Interviewer: What surface does the antibody cover on this Bartonella RelE/ParE family toxin?

Target: MAYQLTPQAEQDLEEIWHFGAQTWSENQADKYLDELVSVFELISIMPNLAPLRHNFEPPVHIHVHHQHVIIYNLVGENIVIIRILGGKQNWPVLLKELDF

Starting antibody: VH: EVQLVESGPALVKPTQTLTLTCSFSGFSLSTSPIYVSWIRQPPGKALEWLALILDFSDDEYITYSSSLKTRLTISKDTSKSQVVLTMTNMDPVDTATYYCAREGGYRTGGRYGLALWGRGTLVTVSS VL: QPVLTQPPSASGTPGQRVTISCSGSSSIIGNNYISWYQQVPGTAPKLLIYGDNKRASGVPDRFSGSKSATSASLAISGLQSEDEADYYCAARNNNGEIYYVFGGGTKLTVL

Backbone model:
Amino acid sequence: MAYQLTPQAEQDLEEIWHFGAQTWSENQADKYLDELVSVFELISIMPNLAPLRHNFEPPVHIHVHHQHVIIYNLVGENIVIIRILGGKQNWPVLLKELDF
Amino acid sequence: EVQLVESGPALVKPTQTLTLTCSFSGFSLSTSPIYVSWIRQPPGKALEWLALILDFSDDEYITYSSSLKTRLTISKDTSKSQVVLTMTNMDPVDTATYYCAREGGYRTGGRYGLALWGRGTLVTVSS
Amino acid sequence: QPVLTQPPSASGTPGQRVTISCSGSSSIIGNNYISWYQQVPGTAPKLLIYGDNKRASGVPDRFSGSKSATSASLAISGLQSEDEADYYCAARNNNGEIYYVFGGGTKLTVL
């Protein structure tokens, strides 16, 4: 199973990289980005790594990695990474406002 | 600058266990979330992939060559910035140069390819 | 175990364009990322192409990669004497588990 990112998830990654580069260094930002991409690959190998959360419409899988929440679904034979949001953000509210 | 250096015995007797170490410098391996592989090459022959490891946070992911799976163990020693390969029951046909290599980065380039290789270490299996 | 097949040898003269093929099943080639390596005898392999068609840092633009469902190709345009080396394709599997498979290698001779 392969993975794809939504345009919003691609933007989320760019913002995460930019924040890390400004806060620590470009090297640390690159390292964390590589870590996130590795997590996407592991999700695509084991798509049920996180349980489906039915309290959202549509239901989504939610995986926590350090300071971020990775929100994804299975679409056909692919994993779609919907959003990558900060762990301290009110992501349950943000998700209800998003159009999947 | 990231460098990889393989180390281990140059000579191993048949049936013995080979232990190889891949040492990293330039970036901390303990915080490096990139796949590291072992590859071997018998003299004058093709490259053969052996194993890979990805180790980050509290997780790790490991795969082995299906034909050699029962003989291989790969692990990471984050305190020493090292990846270790163990291969049991060595035989003369296992004589090869052993390489460690790692993938490139997503933003920096070389992801999904082995962007950085060590020089290799020749291991001869002979009585 | 998946197999990638390369011609054992290839040749060309300086200035020519040479193509090296890498054949396999759609499950190992079409569904995966292909990379290419140059190995000068007595040295470690060097990454040329990754992600099917992207050049590694420092690799001249006369090297290019392409892929179809069952075949991948490395093209070298403007062939130079220093291009004489062994060339390997590899598939990086991403379906079900992550691993590499190498082709048998192609010895390129520059005449």

Designer: Mostly a helical face mixing charged and hydrophobic side chains, roughly Asp30 to Ile45, plus nearby strands and loops. Each chain is numbered sequentially. All structures and binding effects here are predicted, not measured.

Interviewer: What about heavy-chain p.Arg107Gln + p.Arg111Asn with light-chain p.Ile98Val?

Designer: Predicted affinity decreases sharply. In the starting design, CDR-H3 Arg107 rests against target Trp17, heavy-chain Arg111 bonds to Ser38 and salt-bridges Glu41, and CDR-L3 Ile98 meets Ile45. Shorter, uncharged replacements may lose those contacts, but no reliable pose emerges to check.

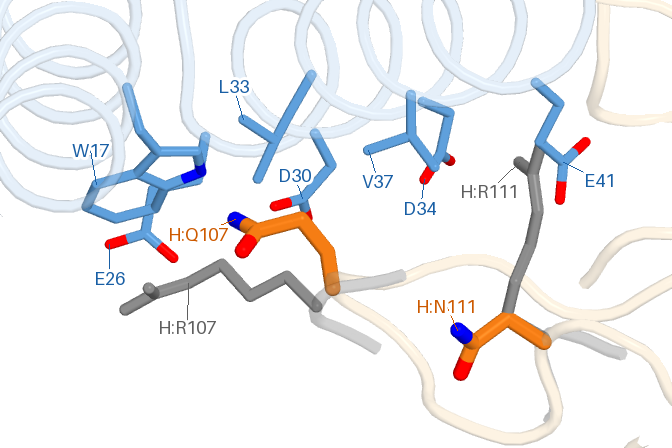
Heavy-chain p.Arg107Gln + p.Arg111Asn overlaid on the earlier pose near Trp17 and Glu41, with old side chains gray, new ones orange and target residues blue. Dashes in these pictures mark polar contacts in a single prediction; some don't hold up in repeat predictions, and the text doesn't count them.

Interviewer: And heavy-chain p.Phe27Leu + p.Tyr61Asp + p.Tyr112Gly?

Designer: This candidate is predicted to weaken binding greatly, and its placement is uncertain. CDR-H1 Phe27 has no stable contact to lose, but CDR-H2 Tyr61 covers target Leu42 and Ile45, while CDR-H3 Tyr112 hydrogen-bonds to Tyr3 and Glu41. Aspartate probably suits that hydrophobic patch poorly, and glycine offers no side chain.

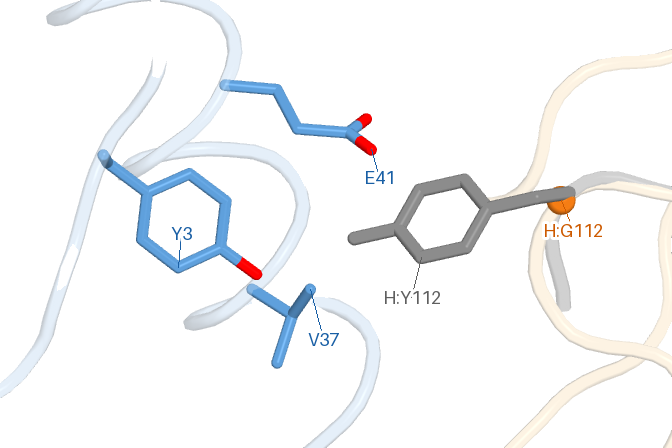
Heavy-chain p.Tyr112Gly on the earlier pose, beside target Tyr3 and Glu41.

Interviewer: How does heavy-chain p.Ser57Arg + p.Tyr61Leu fare?

Designer: The modelled interface deteriorates severely, leaving no trustworthy pose. In CDR-H2, bulky arginine replaces the serine bonded to target His66. Leucine keeps position 61 hydrophobic, yet may lack the ring's reach. Either could be responsible.

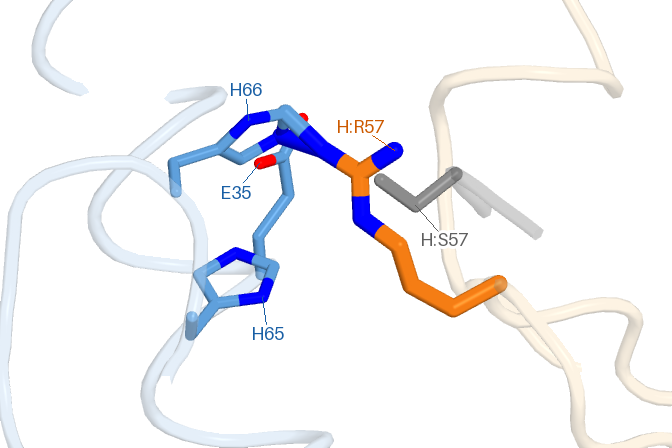
Heavy-chain p.Ser57Arg with target Glu35, His65 and His66.

Interviewer: What happens with heavy-chain p.Gly105Tyr + p.Arg111Tyr?

Designer: The modelled interaction gets much weaker, with no dependable arrangement. CDR-H3 Gly105 only grazes target Asp34, so a ring might crowd the loop, and tyrosine at 111 cannot salt-bridge Glu41.

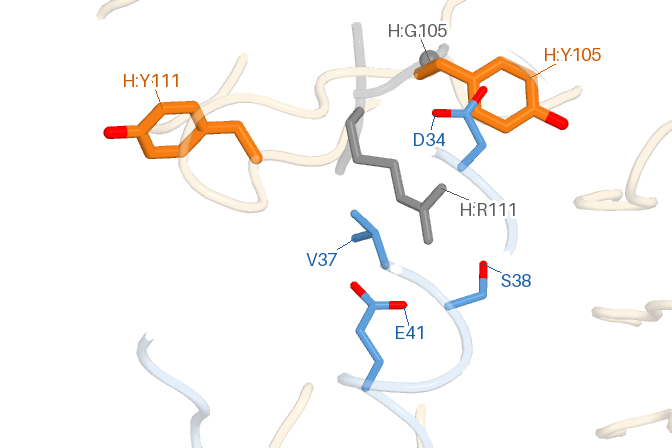
Heavy-chain p.Gly105Tyr + p.Arg111Tyr on the earlier pose, near target Asp34 and Glu41.

Interviewer: And heavy-chain p.Ile34Val + p.Arg111Ala + p.Tyr112Gly?

Designer: They are predicted to impair binding badly. CDR-H1 Ile34, which lies against target Asp34, shrinks, and the CDR-H3 side chains engaging Glu41 are stripped away. That plausibly costs polar anchoring, though the pose is unresolved.

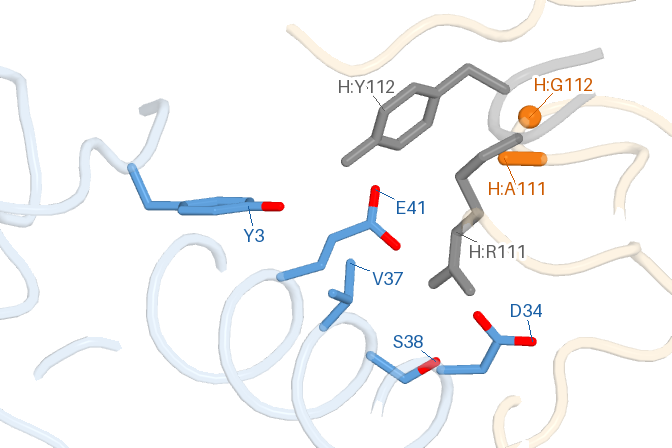
Heavy-chain p.Arg111Ala + p.Tyr112Gly with target Tyr3, Ser38 and Glu41.

Interviewer: What of heavy-chain p.Phe27Asp with light-chain p.Asn31Arg?

Designer: Predicted affinity increases, and this becomes the incumbent. Heavy-chain Asp27 brushes target Lys31, perhaps a useful charge match, while CDR-L1 position 31 has no lasting contact before or after. Light-chain Ile98 gains contact with Glu41 as heavy-chain Tyr112 loses its bond there. The contacts only partly explain the gain.

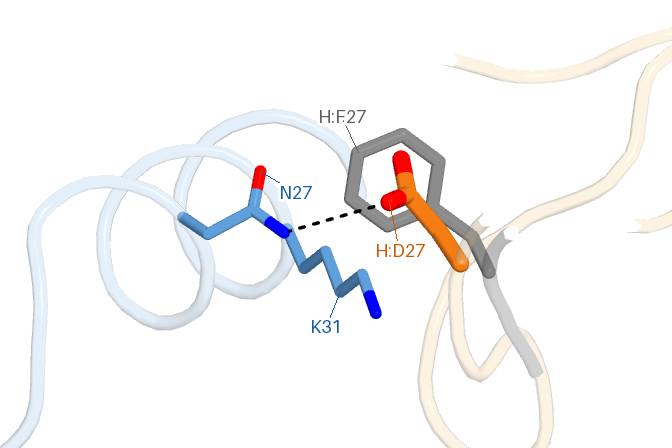
Heavy-chain p.Phe27Asp with target Asn27 and Lys31.

Interviewer: From there, heavy-chain p.Gly105Lys + p.Tyr106Leu + p.Tyr112His?

Designer: The modelled interaction gets weaker. Lys105 still only skims target Asp34. In the same loop, Leu106 keeps tyrosine's contacts with Leu33 and Val37 and its backbone bond to Asp34. His112 bonds to Glu41 instead of Tyr3, and light-chain Ile98 loses Glu41. No single cause stands out.

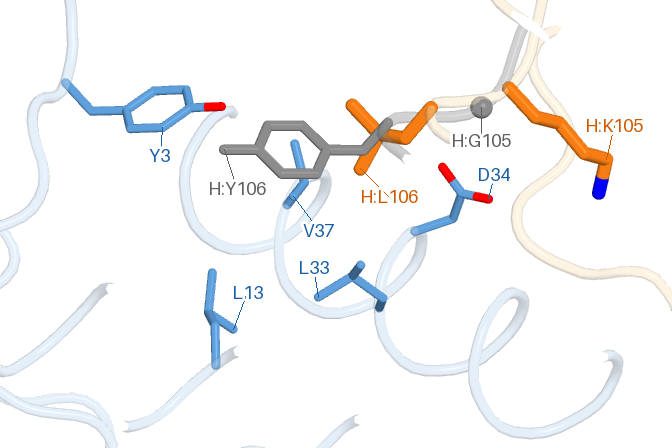
Heavy-chain p.Gly105Lys + p.Tyr106Leu with target Leu33, Asp34 and Val37.

Interviewer: And heavy-chain p.Pro33Tyr + p.Arg107Leu + p.Arg111His?

Designer: Predicted affinity is essentially unchanged, so the incumbent stays. The pose shifts. In CDR-H1, Pro33 lies along target Asp34, Glu35 and Ser38, whereas Tyr33 reaches Val39 and His65, which heavy-chain Phe56 gives up. Leu107 leaves Trp17 for Asp30, and His111 loses arginine's bonds, here to Asp34 and Ser38. New bonds from heavy-chain Thr108 to Asp34 may help compensate.

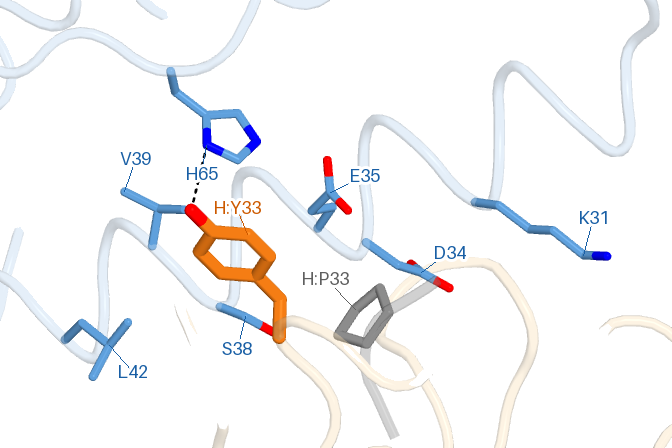
Heavy-chain p.Pro33Tyr with target Glu35, Val39, Leu42 and His65.

Interviewer: How about heavy-chain p.Phe56His + p.Gly105Arg + p.Arg107Ile?

Designer: The modelled interface deteriorates markedly. CDR-H2 Phe56 sits against target Glu35, Val39, Leu42 and His65, but the more polar histidine holds none of them. Ile107 trades Trp17 and Leu33 for Asp30. Arg105 gains a salt bridge to Asp34, apparently too little to offset the lost hydrophobic contact.

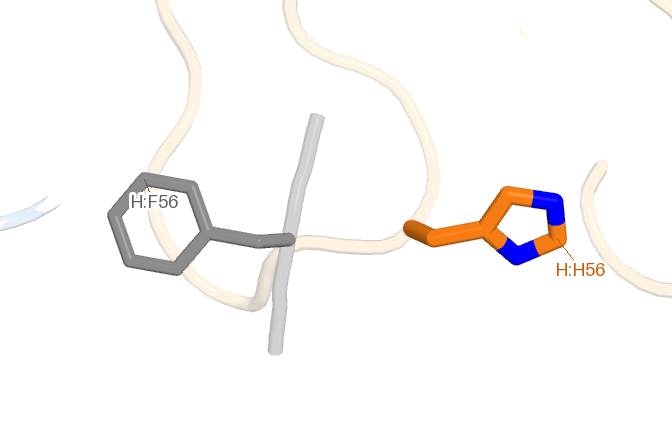
Heavy-chain p.Phe56His, with the old binder overlaid on the new pose and no target residue near enough to draw.

Interviewer: And heavy-chain p.Phe56Val with light-chain p.Asn94Leu?

Designer: This pair is predicted to strengthen binding and becomes the incumbent. Val56 retains target Glu35 and Val39, suggesting a small hydrophobic group suffices. CDR-L3 Leu94 drops asparagine's faint contacts with Met1, Glu41 and Ile45. Heavy-chain Thr108 gains Asp30, while Pro33 loses Asp34 and Glu35. The contacts leave the improvement largely unexplained.

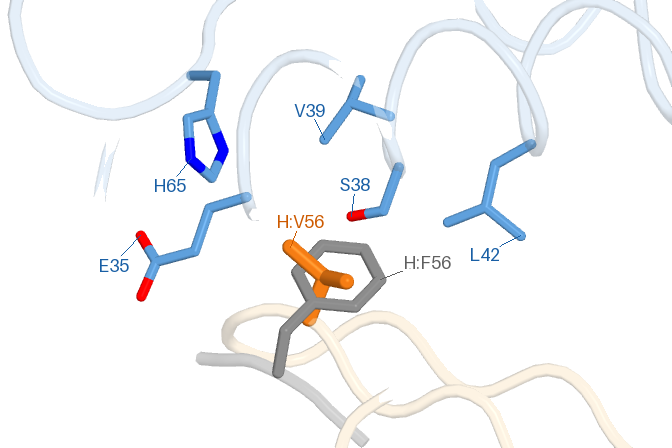
Heavy-chain p.Phe56Val with target Glu35, Val39 and Leu42.

Interviewer: What does heavy-chain p.Tyr61Gln + p.Gly105His do?

Designer: Predicted affinity decreases steeply, and no credible pose remains. Polar glutamine replaces the ring over target Leu42 and Ile45, while histidine adds bulk beside Asp34. Both could hurt.

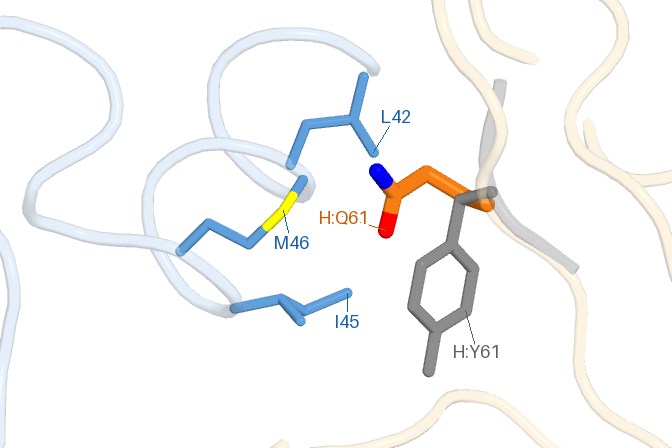
Heavy-chain p.Tyr61Gln on the earlier pose, near target Leu42, Ile45 and Met46.

Interviewer: And heavy-chain p.Tyr35Asn + p.Arg111His?

Designer: They are predicted to impair binding. CDR-H1 Tyr35 contacts target Ser38 and hydrogen-bonds to Glu41, which asparagine seems too short to do. His111 settles against Val37, where arginine makes only glancing contact. The pose moves, taking heavy-chain Leu54 and Tyr61 off Leu42.

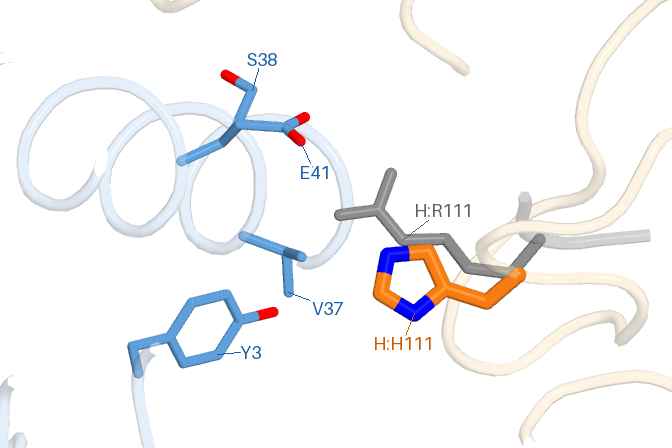
Heavy-chain p.Arg111His with target Tyr3, Val37, Ser38 and Glu41.

Interviewer: What about light-chain p.Gly96Arg + p.Ile98Met?

Designer: The modelled interaction holds about level, and neither change is kept. In CDR-L3, Arg96 merely skirts target Ile45, as glycine does. Methionine preserves isoleucine's contacts with Glu41 and Ile45, so either hydrophobic side chain seems to serve.

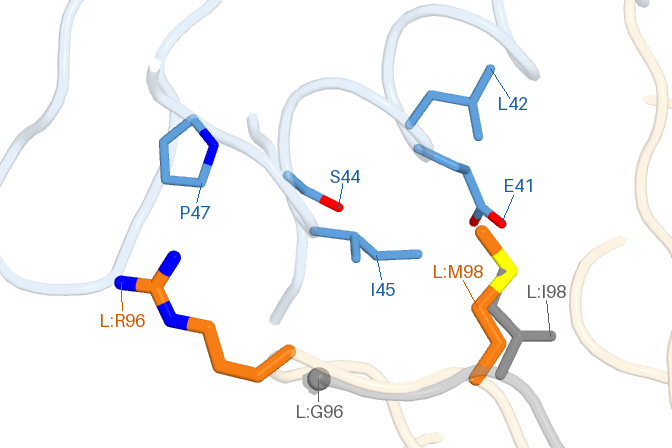
Light-chain p.Gly96Arg + p.Ile98Met with target Glu41 and Ile45.

Interviewer: And heavy-chain p.Tyr35Phe + p.Val56Gly + p.Arg107Lys?

Designer: These are predicted to weaken binding substantially. Phe35 lacks the hydroxyl that bonds to target Glu41, Gly56 loses Glu35 and Val39, and Lys107 keeps Leu33 but leaves Trp17 for Asp30 and Asp34. Heavy-chain Glu103 also ends up near Glu41, where the like charges probably repel.

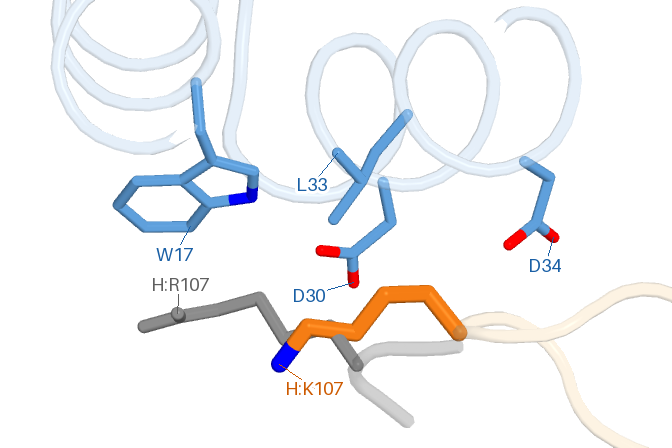
Heavy-chain p.Arg107Lys with target Trp17, Asp30, Leu33 and Asp34.

Interviewer: How does heavy-chain p.Pro33Arg + p.Asp59Tyr with light-chain p.Gly96Arg fare?

Designer: The modelled interface improves, giving a new incumbent. Where Pro33 has no stable contact, arginine lies against acidic target Asp34 and Glu35 and bonds to Ser38. CDR-H2 Asp59 hardly reaches Leu42 and His63, whereas tyrosine nestles against Leu49 and His63 and bonds to the Leu49 backbone. Light-chain Arg96 remains marginal, so the heavy-chain pair probably matters more. Heavy-chain Asp27 now salt-bridges Lys31, although Tyr35 loses Ser38 and Glu41.

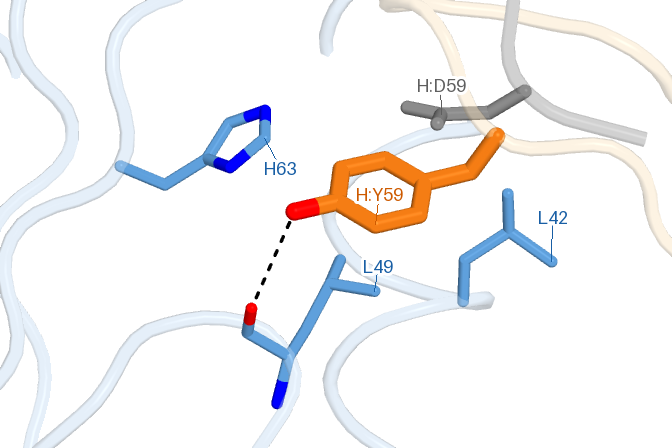
Heavy-chain p.Asp59Tyr with target Leu42, Leu49 and His63.

Interviewer: Which design comes out best overall?

Designer: That one, with a confidently modelled interface and much higher predicted affinity than the start. It carries heavy-chain p.Phe27Asp + p.Pro33Arg + p.Phe56Val + p.Asp59Tyr and light-chain p.Asn31Arg + p.Asn94Leu + p.Gly96Arg.

Final antibody: VH: EVQLVESGPALVKPTQTLTLTCSFSGDSLSTSRIYVSWIRQPPGKALEWLALILDVSDYEYITYSSSLKTRLTISKDTSKSQVVLTMTNMDPVDTATYYCAREGGYRTGGRYGLALWGRGTLVTVSS VL: QPVLTQPPSASGTPGQRVTISCSGSSSIIGRNYISWYQQVPGTAPKLLIYGDNKRASGVPDRFSGSKSATSASLAISGLQSEDEADYYCAARNLNREIYYVFGGGTKLTVL

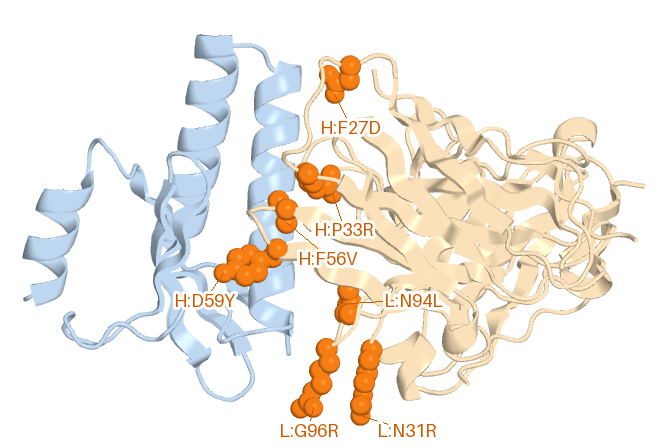
The final complex, with the target pale blue, the binder pale orange and changed side chains as orange spheres.

Interviewer: So what does this target want?

Designer: The predictions favor hydrophobic cover over its Val39, Leu42 and Ile45, from heavy-chain Leu54, Val56 and Tyr61 and light-chain Ile98 or Met98. Heavy-chain Tyr59 extends that cover to Leu49, while Tyr106 and Arg107 lie over Leu33, Val37 and Trp17. They also favor complementary charges: heavy-chain Asp27 by target Lys31, heavy-chain Arg33 by Asp34 and Glu35, and light-chain Arg92 by Glu41. Small, polar heavy-chain Ser57 supplies bonds to His63 and His65.

In the heavy chain, they argue against replacing Tyr35, Tyr61 or Tyr112, enlarging Gly105, or putting histidine or glycine at 56. Arg107 and Arg111 look safest retained, though one candidate tolerates losing both. Every change comes with others, so each of these preferences is an inference.